The target is the ribosomal RNA small subunit methyltransferase Nep1 from Pyrobaculum islandicum: MIVVLAESALELVPRELWNHPVIQADAKRRGKKPGEILLDRARHHLAMSSLRDASKRGRPDIVHQVLLVFQYSLLNKRGLGRIYIHTQGDYTIYVRWETRIPKNYNNFVSLMEQLYATGRVPPKGEPLIELYKKDLSTLLRELGGRWVVLHESGVKKPFIELGAALLNSVVVIGGFPHGDFTNKWVLEKADAIYKIGDETMDAAQVVYRAITAAEVAAGLL

The starting design is a 67-residue minibinder: SEYSPEDRQELERGSLEMIEDLRELILELKEKKKSGKNYTPSDEKMLIEAIKFYIKAVKEYKERFLN

Folding the sequences together gives this model.
């Protein structure tokens, strides 16, 4: 199963916020420039009030939780999974299946700031994480040009049938807290759109259940 | 809601860090002003704004987390 966490709320503090006192205070305490800091709604929300699409932005915690669920899964440990992170700024993050994700949130934030600064982690030797300027359409074409979407508008399937459908698919999941895909063609051009259960769930909960369904279908559970 | 129970805990932690960051910036700017060394109109603007947002952040924290 390949997961694409699409339109993820992961970006550096945008230039229009660099002079805001909340951003200046954070940067000063950390000994960093405002443009080297990861945007984080929990810390920066008072600076974000006039920011375009603010409700969808600055949620690196969503990406962190998804990566923890995916990278430490049984599916991934068996080499049956791969995850790609596409960001709202049209970056694509390549994560090797072996890559260990920091469990501590602040360590994860620092890791993402290093990734944005150098384009790779570690900065020398064999990279475990890589960052490229690459939009969602280019990524999905690179992955074979066919995908399914997990979305609230989708068809509900019995859990066993869902697992069989996802195991050998490119599975697109929104990496934003609120709203819908800006790239409307993601839903329109999908091979299928499925939903998990009848209740709205956070991205990490959707990913967790998608992984579990695929694990059952693969005979790992 | 916009935050799960786990997400609200992260929001509370982030809010407390923002308040502490603003407090430290205010204290540094006040000391710079008191000393008179290289204190600029830009520093004065930043001090005024930092105090404004510090008050706003503390009020918001009390409303969200201390009821």
């Amino acid at each position: 199963m390949i997961v694409v966490l699409a339109e993820s709320a992961l970006e550096l503090v945008p230039r229009e916020l660099w002079n805001h006192p909340v951003i200046q205070a954070d940067a000063k305490r950390r000994g960093k420039k405002p443009g080297e800091i990861l945007l984080d709604r929990a810390r920066h929300h008072l600076a974000m009030s006039s920011l375009r699409d603010a409700s969808k932005r600055g949620r690196p915690d969503i990406v962190h939780q998804v990566l923890l669920v995916f990278q430490y899964s049984l599916l991934n440990k068996r080499g049956l999974g791969r995850i790609y992170i596409h960001t709202q700024g049209d970056y694509t993050i390549y994560v090797r299946w072996e890559t260990r994700i920091p469990k501590n949130y602040n360590n994860f934030v620092s890791l993402m700031e290093q990734l944005y600064a150098t384009g790779r982690v570690p900065p020398k030797g064999e990279p475990l994480i890589e960052l490229y300027k690459k939009d969602l359409s280019t990524l999905l074409r690179e992955l074979g040009g066919r995908w399914v979407v997990l979305h609230e508008s989708g068809v509900k399937k019995p859990f066993i049938e869902l697992g069989a459908a996802l195991l050998n698919s490119v599975v697109v999941i929104g990496g934003f807290p609120h709203g819908d895909f800006t790239n409307k063609w993601v839903l329109e051009k999908a091979d299928a759109i499925y939903k998990i259960g009848d209740e709205t769930m956070d991205a990490a909960q959707v990913v967790y259940r998608a992984i579990t369904a695929a694990e059952v279908a693969a005979g790992l559970l | 809601s916009e935050y799960s129970p786990e997400d609200r805990q992260e929001l509370e932690r982030g809010s407390l860090e923002m308040i502490e960051d603003l407090r430290e910036l205010i204290l540094e700017l006040k000391e710079k002003k008191k000393s008179g060394k290289n204190y600029t109109p830009s520093d004065e603007k930043m001090l005024i704004e930092a105090i404004k947002f510090y008050i706003k952040a503390v009020k918001e924290y009390k409303e969200r987390f201390l009821n």

The binder lays two helices across a mostly helical site. There the target offers nonpolar surface at Pro21, Val22, Ala25, Ala42 and Leu46, along with His20, His45 and charged residues such as Asp26, Arg29, Arg43 and Arg59. All structures and binding outcomes here come from computation, not measurement.

Each variant is compared with the parent sequence, the best design up to that point. Substituted residues always belong to the binder, and their contact partners to the target.

What do Glu10→Ile and Glu17→Asp do? In the first helix, Glu10 rests against target Tyr105, and Glu17 forms a salt bridge with Arg43.

Prediction: Computed binding goes up slightly, and this variant becomes the parent sequence. Ile10 only grazes Ala42, Asp61 and Tyr105, while Asp17 keeps the salt bridge and lies against Arg43. Removing a negative charge near target Asp61 may help, though neither substitution is tested alone.

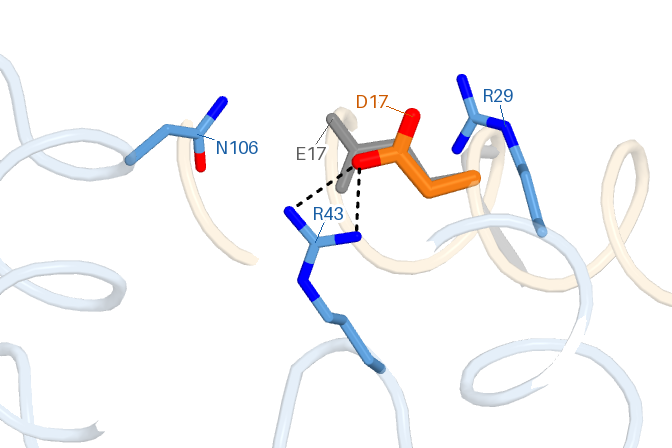
Glu17→Asp near Arg29 and Arg43, with the old side chain gray, the new one orange and target residues blue. In every panel, a dashed line is a polar contact in that particular model; only those that persist from model to model count as bonds in the text.

How do Ile10→Leu and Phe53→Tyr fare? Ile10 makes only glancing contacts, while Phe53, in the second helix, covers target His20, Pro21 and Leu46.

Prediction: There is a slight predicted gain, and both substitutions carry forward. Leu10 settles against Asp61 and Tyr105, and Tyr53 keeps the ring contacts while adding a hydrogen bond to His20. Either the closer fit or the new bond could be responsible.

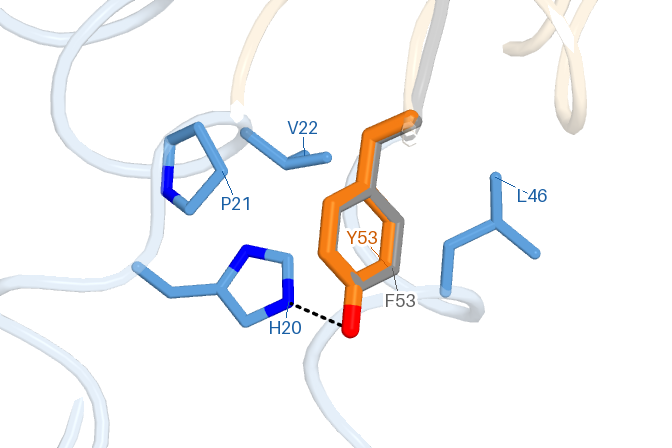
Phe53→Tyr beside target His20, Pro21, Val22 and Leu46.

What follows from Tyr3→Gln and Asp21→Lys? The loop residue Tyr3 touches target Ala42 and Arg59 and hydrogen-bonds to the Ala42 backbone. Asp21, in the first helix, meets Ala25 and pairs with Arg29, close to the like-charged Asp26.

Prediction: Predicted affinity decreases, so the parent sequence stays. Gln3 finds no lasting contact. Lys21 pairs with Asp26, but gives up the Arg29 salt bridge and sits near the positive Arg43. Lost loop contacts and charge repulsion may both contribute.

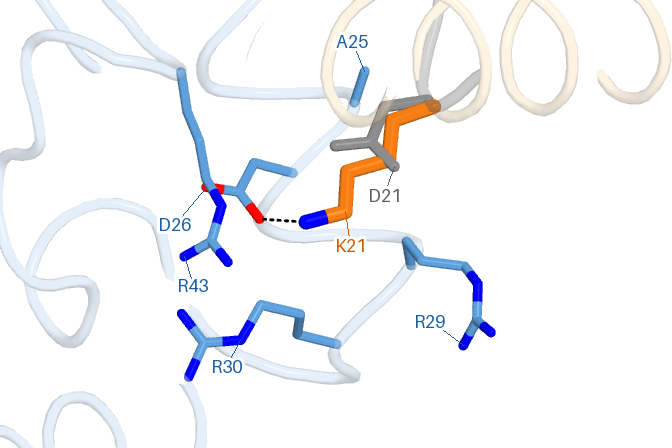
Asp21→Lys among target Ala25, Asp26, Arg29 and Arg43.

What about Glu2→Met with Tyr53→Pro? In the loop, Glu2 pairs with target Arg41 and bonds through its backbone to Arg59. Tyr53 contacts His20, Pro21 and Leu46.

Prediction: The variant is expected to be a weaker binder and is dropped. Met2 merely brushes Asp202, and Pro53 loses the hydrogen bond and most of the packing. Proline also lacks a backbone amide hydrogen and may disturb the helix.

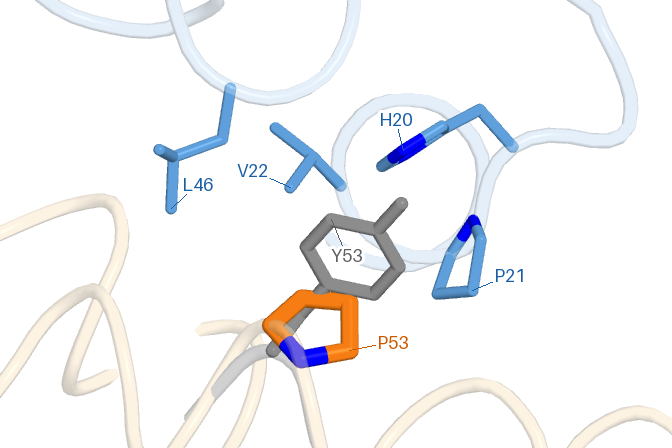
Tyr53→Pro beside target His20, Pro21, Val22 and Leu46.

How does the design respond to Met18→Trp and Tyr53→Trp? Met18, in the first helix, lies against target Val22 and Leu46. Tyr53 shares Leu46 and hydrogen-bonds to His20.

Prediction: Computed binding goes down sharply, and neither substitution is kept. Trp18 contacts Arg43, His45 and Leu46, leaving Val22, while Trp53 retains the packing without the hydrogen bond. Binder Tyr3 also loses target Ala42 and Arg59. Two bulky rings around Leu46 may push the binder out of position.

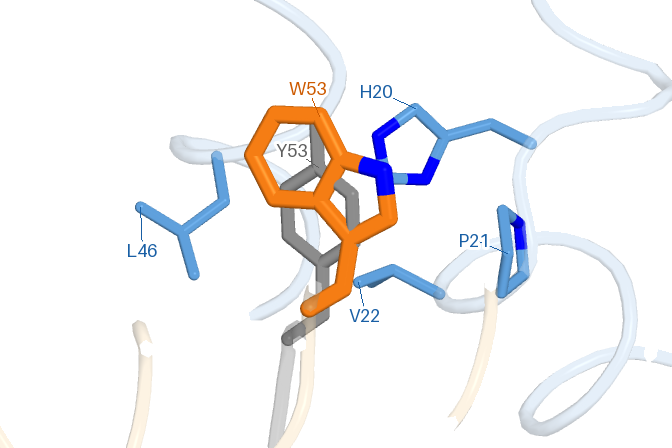
Tyr53→Trp with target His20, Pro21, Val22 and Leu46.

What happens with Gly14→Thr and Tyr53→Thr? Gly14, in the first helix, scarcely reaches target Ala42 and Arg43, while Tyr53 spans His20, Pro21 and Leu46.

Prediction: This pair comes out behind in the prediction and is set aside. Thr14 now presses on Ala42 and Arg43, but Thr53 only skims its patch, and binder Leu10 loses target Asp61 and Tyr105. Threonine may be too short at 53, and its branching near the backbone suits helices poorly.

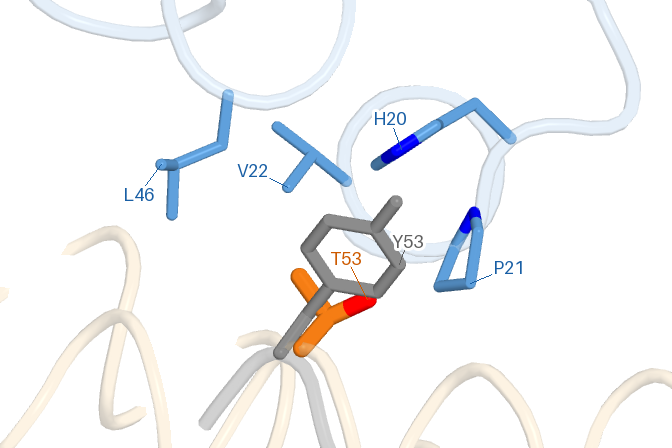
Tyr53→Thr near target His20, Pro21, Val22 and Leu46.

Where do Asp7→Tyr, Asp21→Ala and Glu28→Asp lead? These first-helix residues form salt bridges with target Arg59, Arg29 and Lys28, respectively. Asp7 also lies near the acidic Asp61 and Asp202, and Asp21 near Asp26.

Prediction: Predicted affinity increases, making this the new parent sequence. Tyr7 fits against Ala42, Arg59 and Asp61 and hydrogen-bonds to the Ala42 backbone, replacing contacts made by binder Tyr3. Ala21 still touches Ala25 and Arg29, and Asp28 keeps its salt bridge. New packing and reduced repulsion plausibly outweigh the lost charge pairs, though the credit cannot be divided.

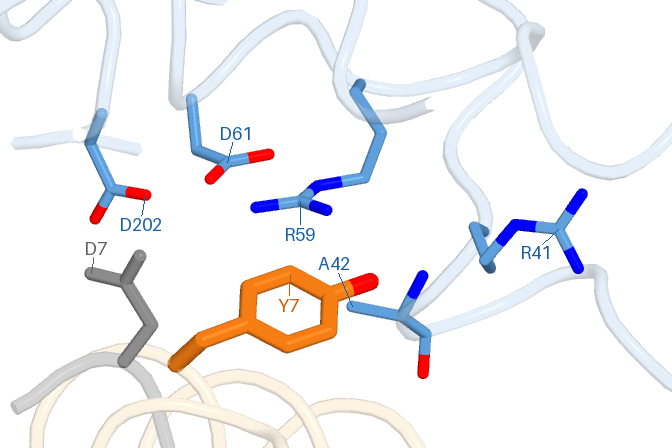
Asp7→Tyr among target Ala42, Arg59, Asp61 and Asp202.

What is the effect of Asp17→Glu and Met18→Ile? Asp17 pairs with target Arg43 and bonds through its backbone to Arg29. Met18 now contacts Val22, Asp26 and Arg43.

Prediction: Computed binding is about the same, and the parent sequence stands. Glu17 preserves the salt bridge and Ile18 meets the same partners as methionine, which probably explains the tolerance.

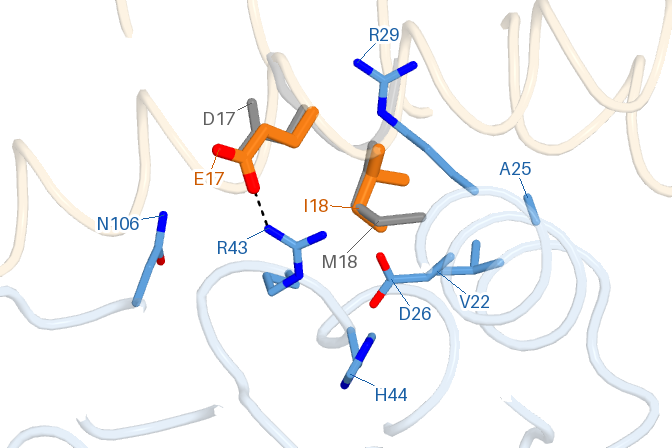
Met18→Ile and Asp17→Glu near target Val22, Asp26, Arg29 and Arg43.

And if Asp17→Glu comes with Ala57→Gly? Asp17 engages target Arg29 and Arg43, while Ala57, in the second helix, hardly reaches Leu46.

Prediction: Predicted affinity holds roughly level, and the variant is not adopted. Glu17 keeps both interactions, and Gly57 remains marginal to the interface. Binder Ser15 gains hydrogen bonds to target Ala42 and His45, with no evident benefit.

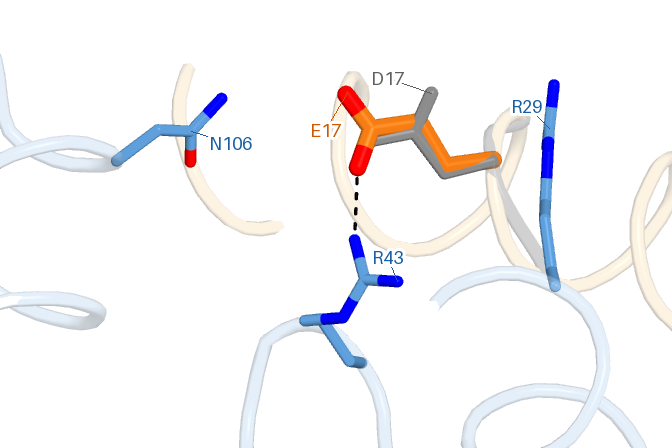
Asp17→Glu beside target Arg29, Arg43 and Asn106.

How do Leu11→Met, Leu25→Trp and Tyr53→Ile compare? The two first-helix leucines rest on target Ala42 and Ala25, respectively. Tyr53 covers His20, Pro21, Val22 and Leu46.

Prediction: A slight predicted loss leaves the parent sequence in place. Met11 adds Arg41 and His45 as partners, and Trp25 adds Gln24 and Lys28. However, Ile53 loses Val22, Leu46 and the His20 hydrogen bond, and binder Asp28 parts from target Lys28. These losses may just outweigh the additions.

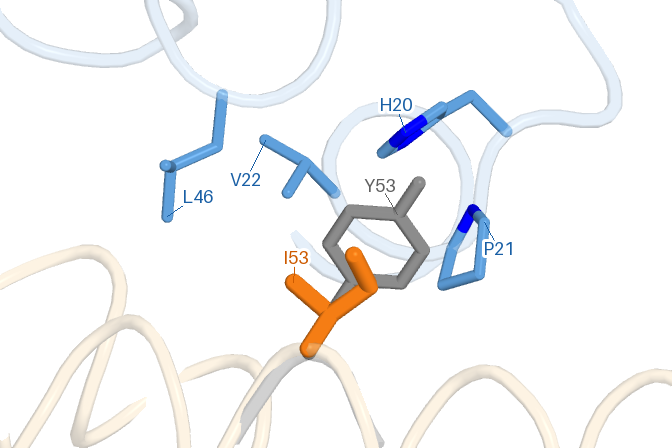
Tyr53→Ile beside target His20, Pro21, Val22 and Leu46.

What comes of Met18→Val and Ala50→Val? Met18 touches target Val22, Asp26 and Arg43, while Ala50, in the second helix, grazes Pro21.

Prediction: Computed binding barely moves, and neither substitution carries forward. Val18 retains only Arg43, while Val50 sits more firmly on Pro21. Contact gained on one helix may offset contact lost on the other.

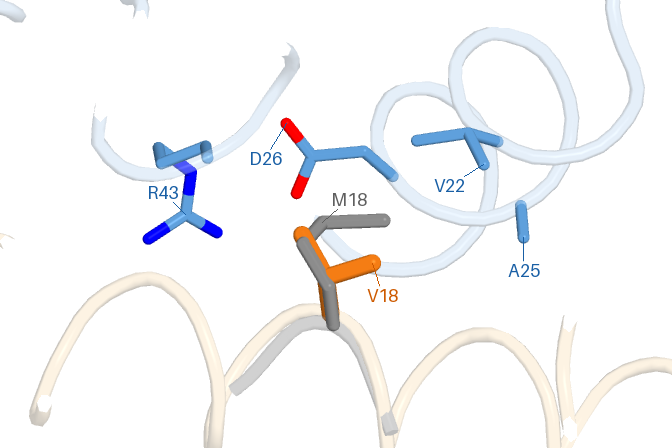
Met18→Val among target Val22, Ala25, Asp26 and Arg43.

What do Leu11→Tyr and Glu24→Gln bring? Leu11 lies against target Ala42, and Glu24, further along the same helix, pairs with Arg29.

Prediction: The variant is expected to bind about as well as the parent sequence, which is retained. Tyr11 keeps Ala42 and hydrogen-bonds to His45, while Gln24 has no stable partner. The effects may cancel, or both may be small.

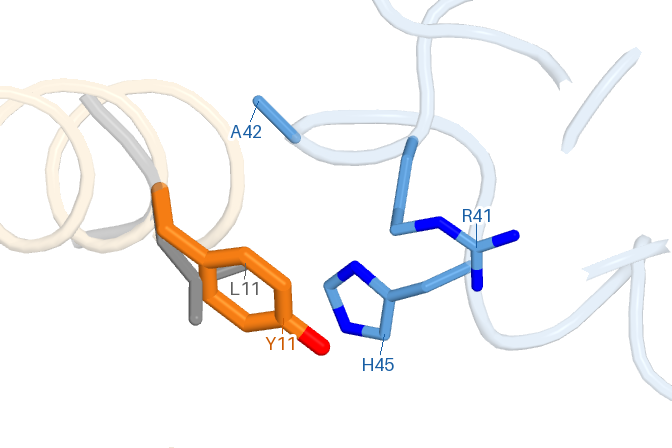
Leu11→Tyr near target Arg41, Ala42 and His45.

How do Met18→Glu, Ala50→Glu and Glu60→Tyr turn out? Met18 contacts target Val22, Asp26 and Arg43. In the second helix, Ala50 brushes Pro21 and Glu60 hydrogen-bonds to His45.

Prediction: Predicted affinity decreases slightly, and the variant is dropped. Glu18 keeps Val22 but brings negative charge near Asp26. Glu50 leans on Pro21, and Tyr60 touches His45 without the hydrogen bond. Repulsion and the missing bond are both plausible costs.

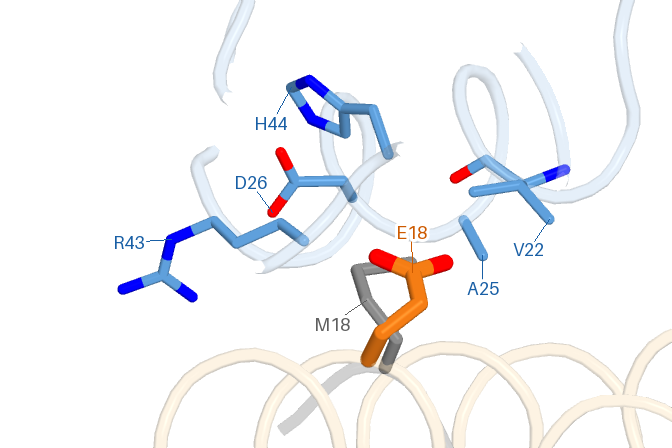
Met18→Glu beside target Val22, Asp26 and Arg43.

What results from Asp17→Glu with Ala21→Asp? Asp17 interacts with target Arg29 and Arg43, and Ala21 sits against Ala25 and Arg29.

Prediction: Computed binding is essentially unchanged, so the parent sequence stays. Glu17 still pairs with Arg43, and Asp21 forms salt bridges with both arginines but lies near Asp26. Attraction and repulsion may roughly balance.

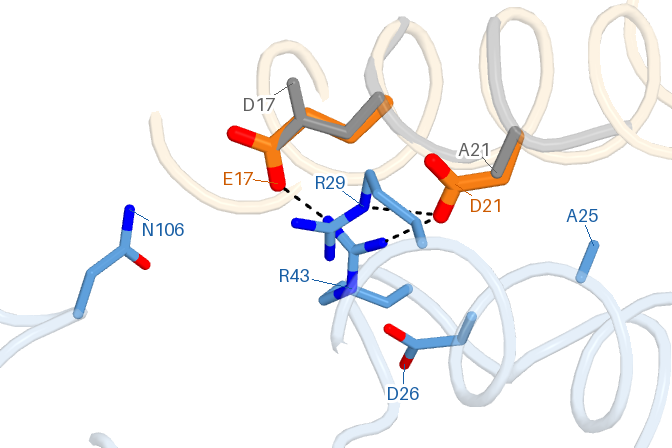
Ala21→Asp and Asp17→Glu near target Ala25, Asp26, Arg29 and Arg43.

What about Met18→Ile with Tyr53→Gln? Met18 meets target Val22, Asp26 and Arg43, while Tyr53 bonds to His20 and covers Pro21, Val22 and Leu46.

Prediction: The variant comes out about even in the prediction and is not adopted. Ile18 preserves methionine's contacts. Gln53 lacks the hydrogen bond and the Leu46 contact but still lies along His20, Pro21 and Val22, suggesting that this patch does not strictly require a ring.

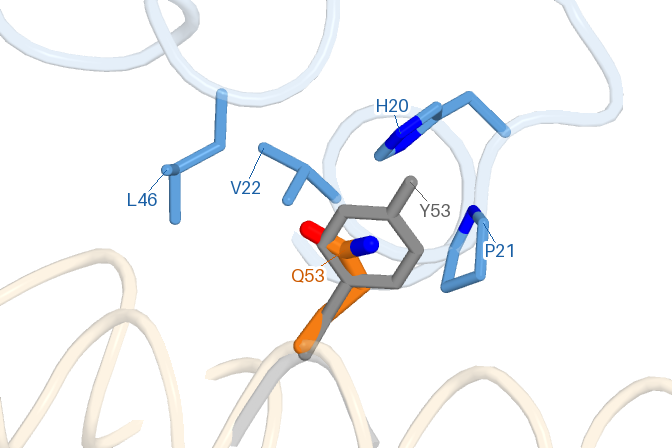
Tyr53→Gln with target His20, Pro21, Val22 and Leu46.

The best design overall carries Asp7→Tyr, Glu10→Leu, Glu17→Asp, Asp21→Ala, Glu28→Asp and Phe53→Tyr, and comes out far ahead of the start in the prediction: SEYSPEYRQLLERGSLDMIEALRELILDLKEKKKSGKNYTPSDEKMLIEAIKYYIKAVKEYKERFLN

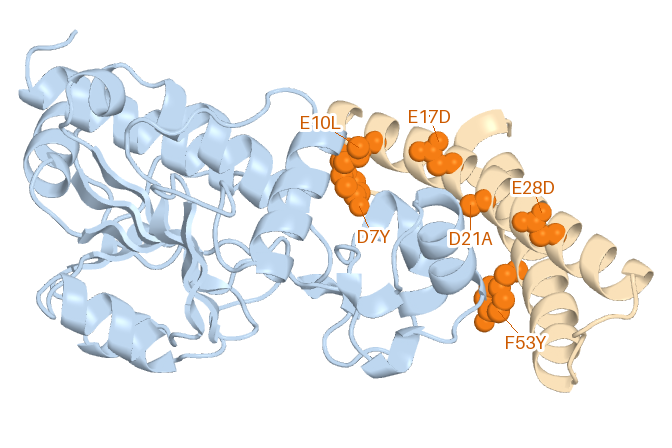
The final complex, with the target pale blue, the binder pale orange and side chains that differ from the start as orange spheres.

Because the substitutions come in groups, preferences at single positions are inferences. On the binder's first helix, the predictions favor uncharged packing residues near target Asp61: tyrosine at 7 and leucine at 10. Either acidic residue at 17 pairs with target Arg43, and position 18 accepts methionine, isoleucine or valine. Alanine or aspartate suits 21, and an acid at 28 complements target Lys28. On the second helix, they favor a residue at 53 that covers target His20, Pro21 and Val22, as tyrosine and glutamine do.

The choices to avoid appear only in variants with predicted losses, notably proline, threonine or isoleucine at binder position 53, tryptophan at both 18 and 53, glutamate at 18 beside target Asp26, and lysine at 21 among the target's arginines.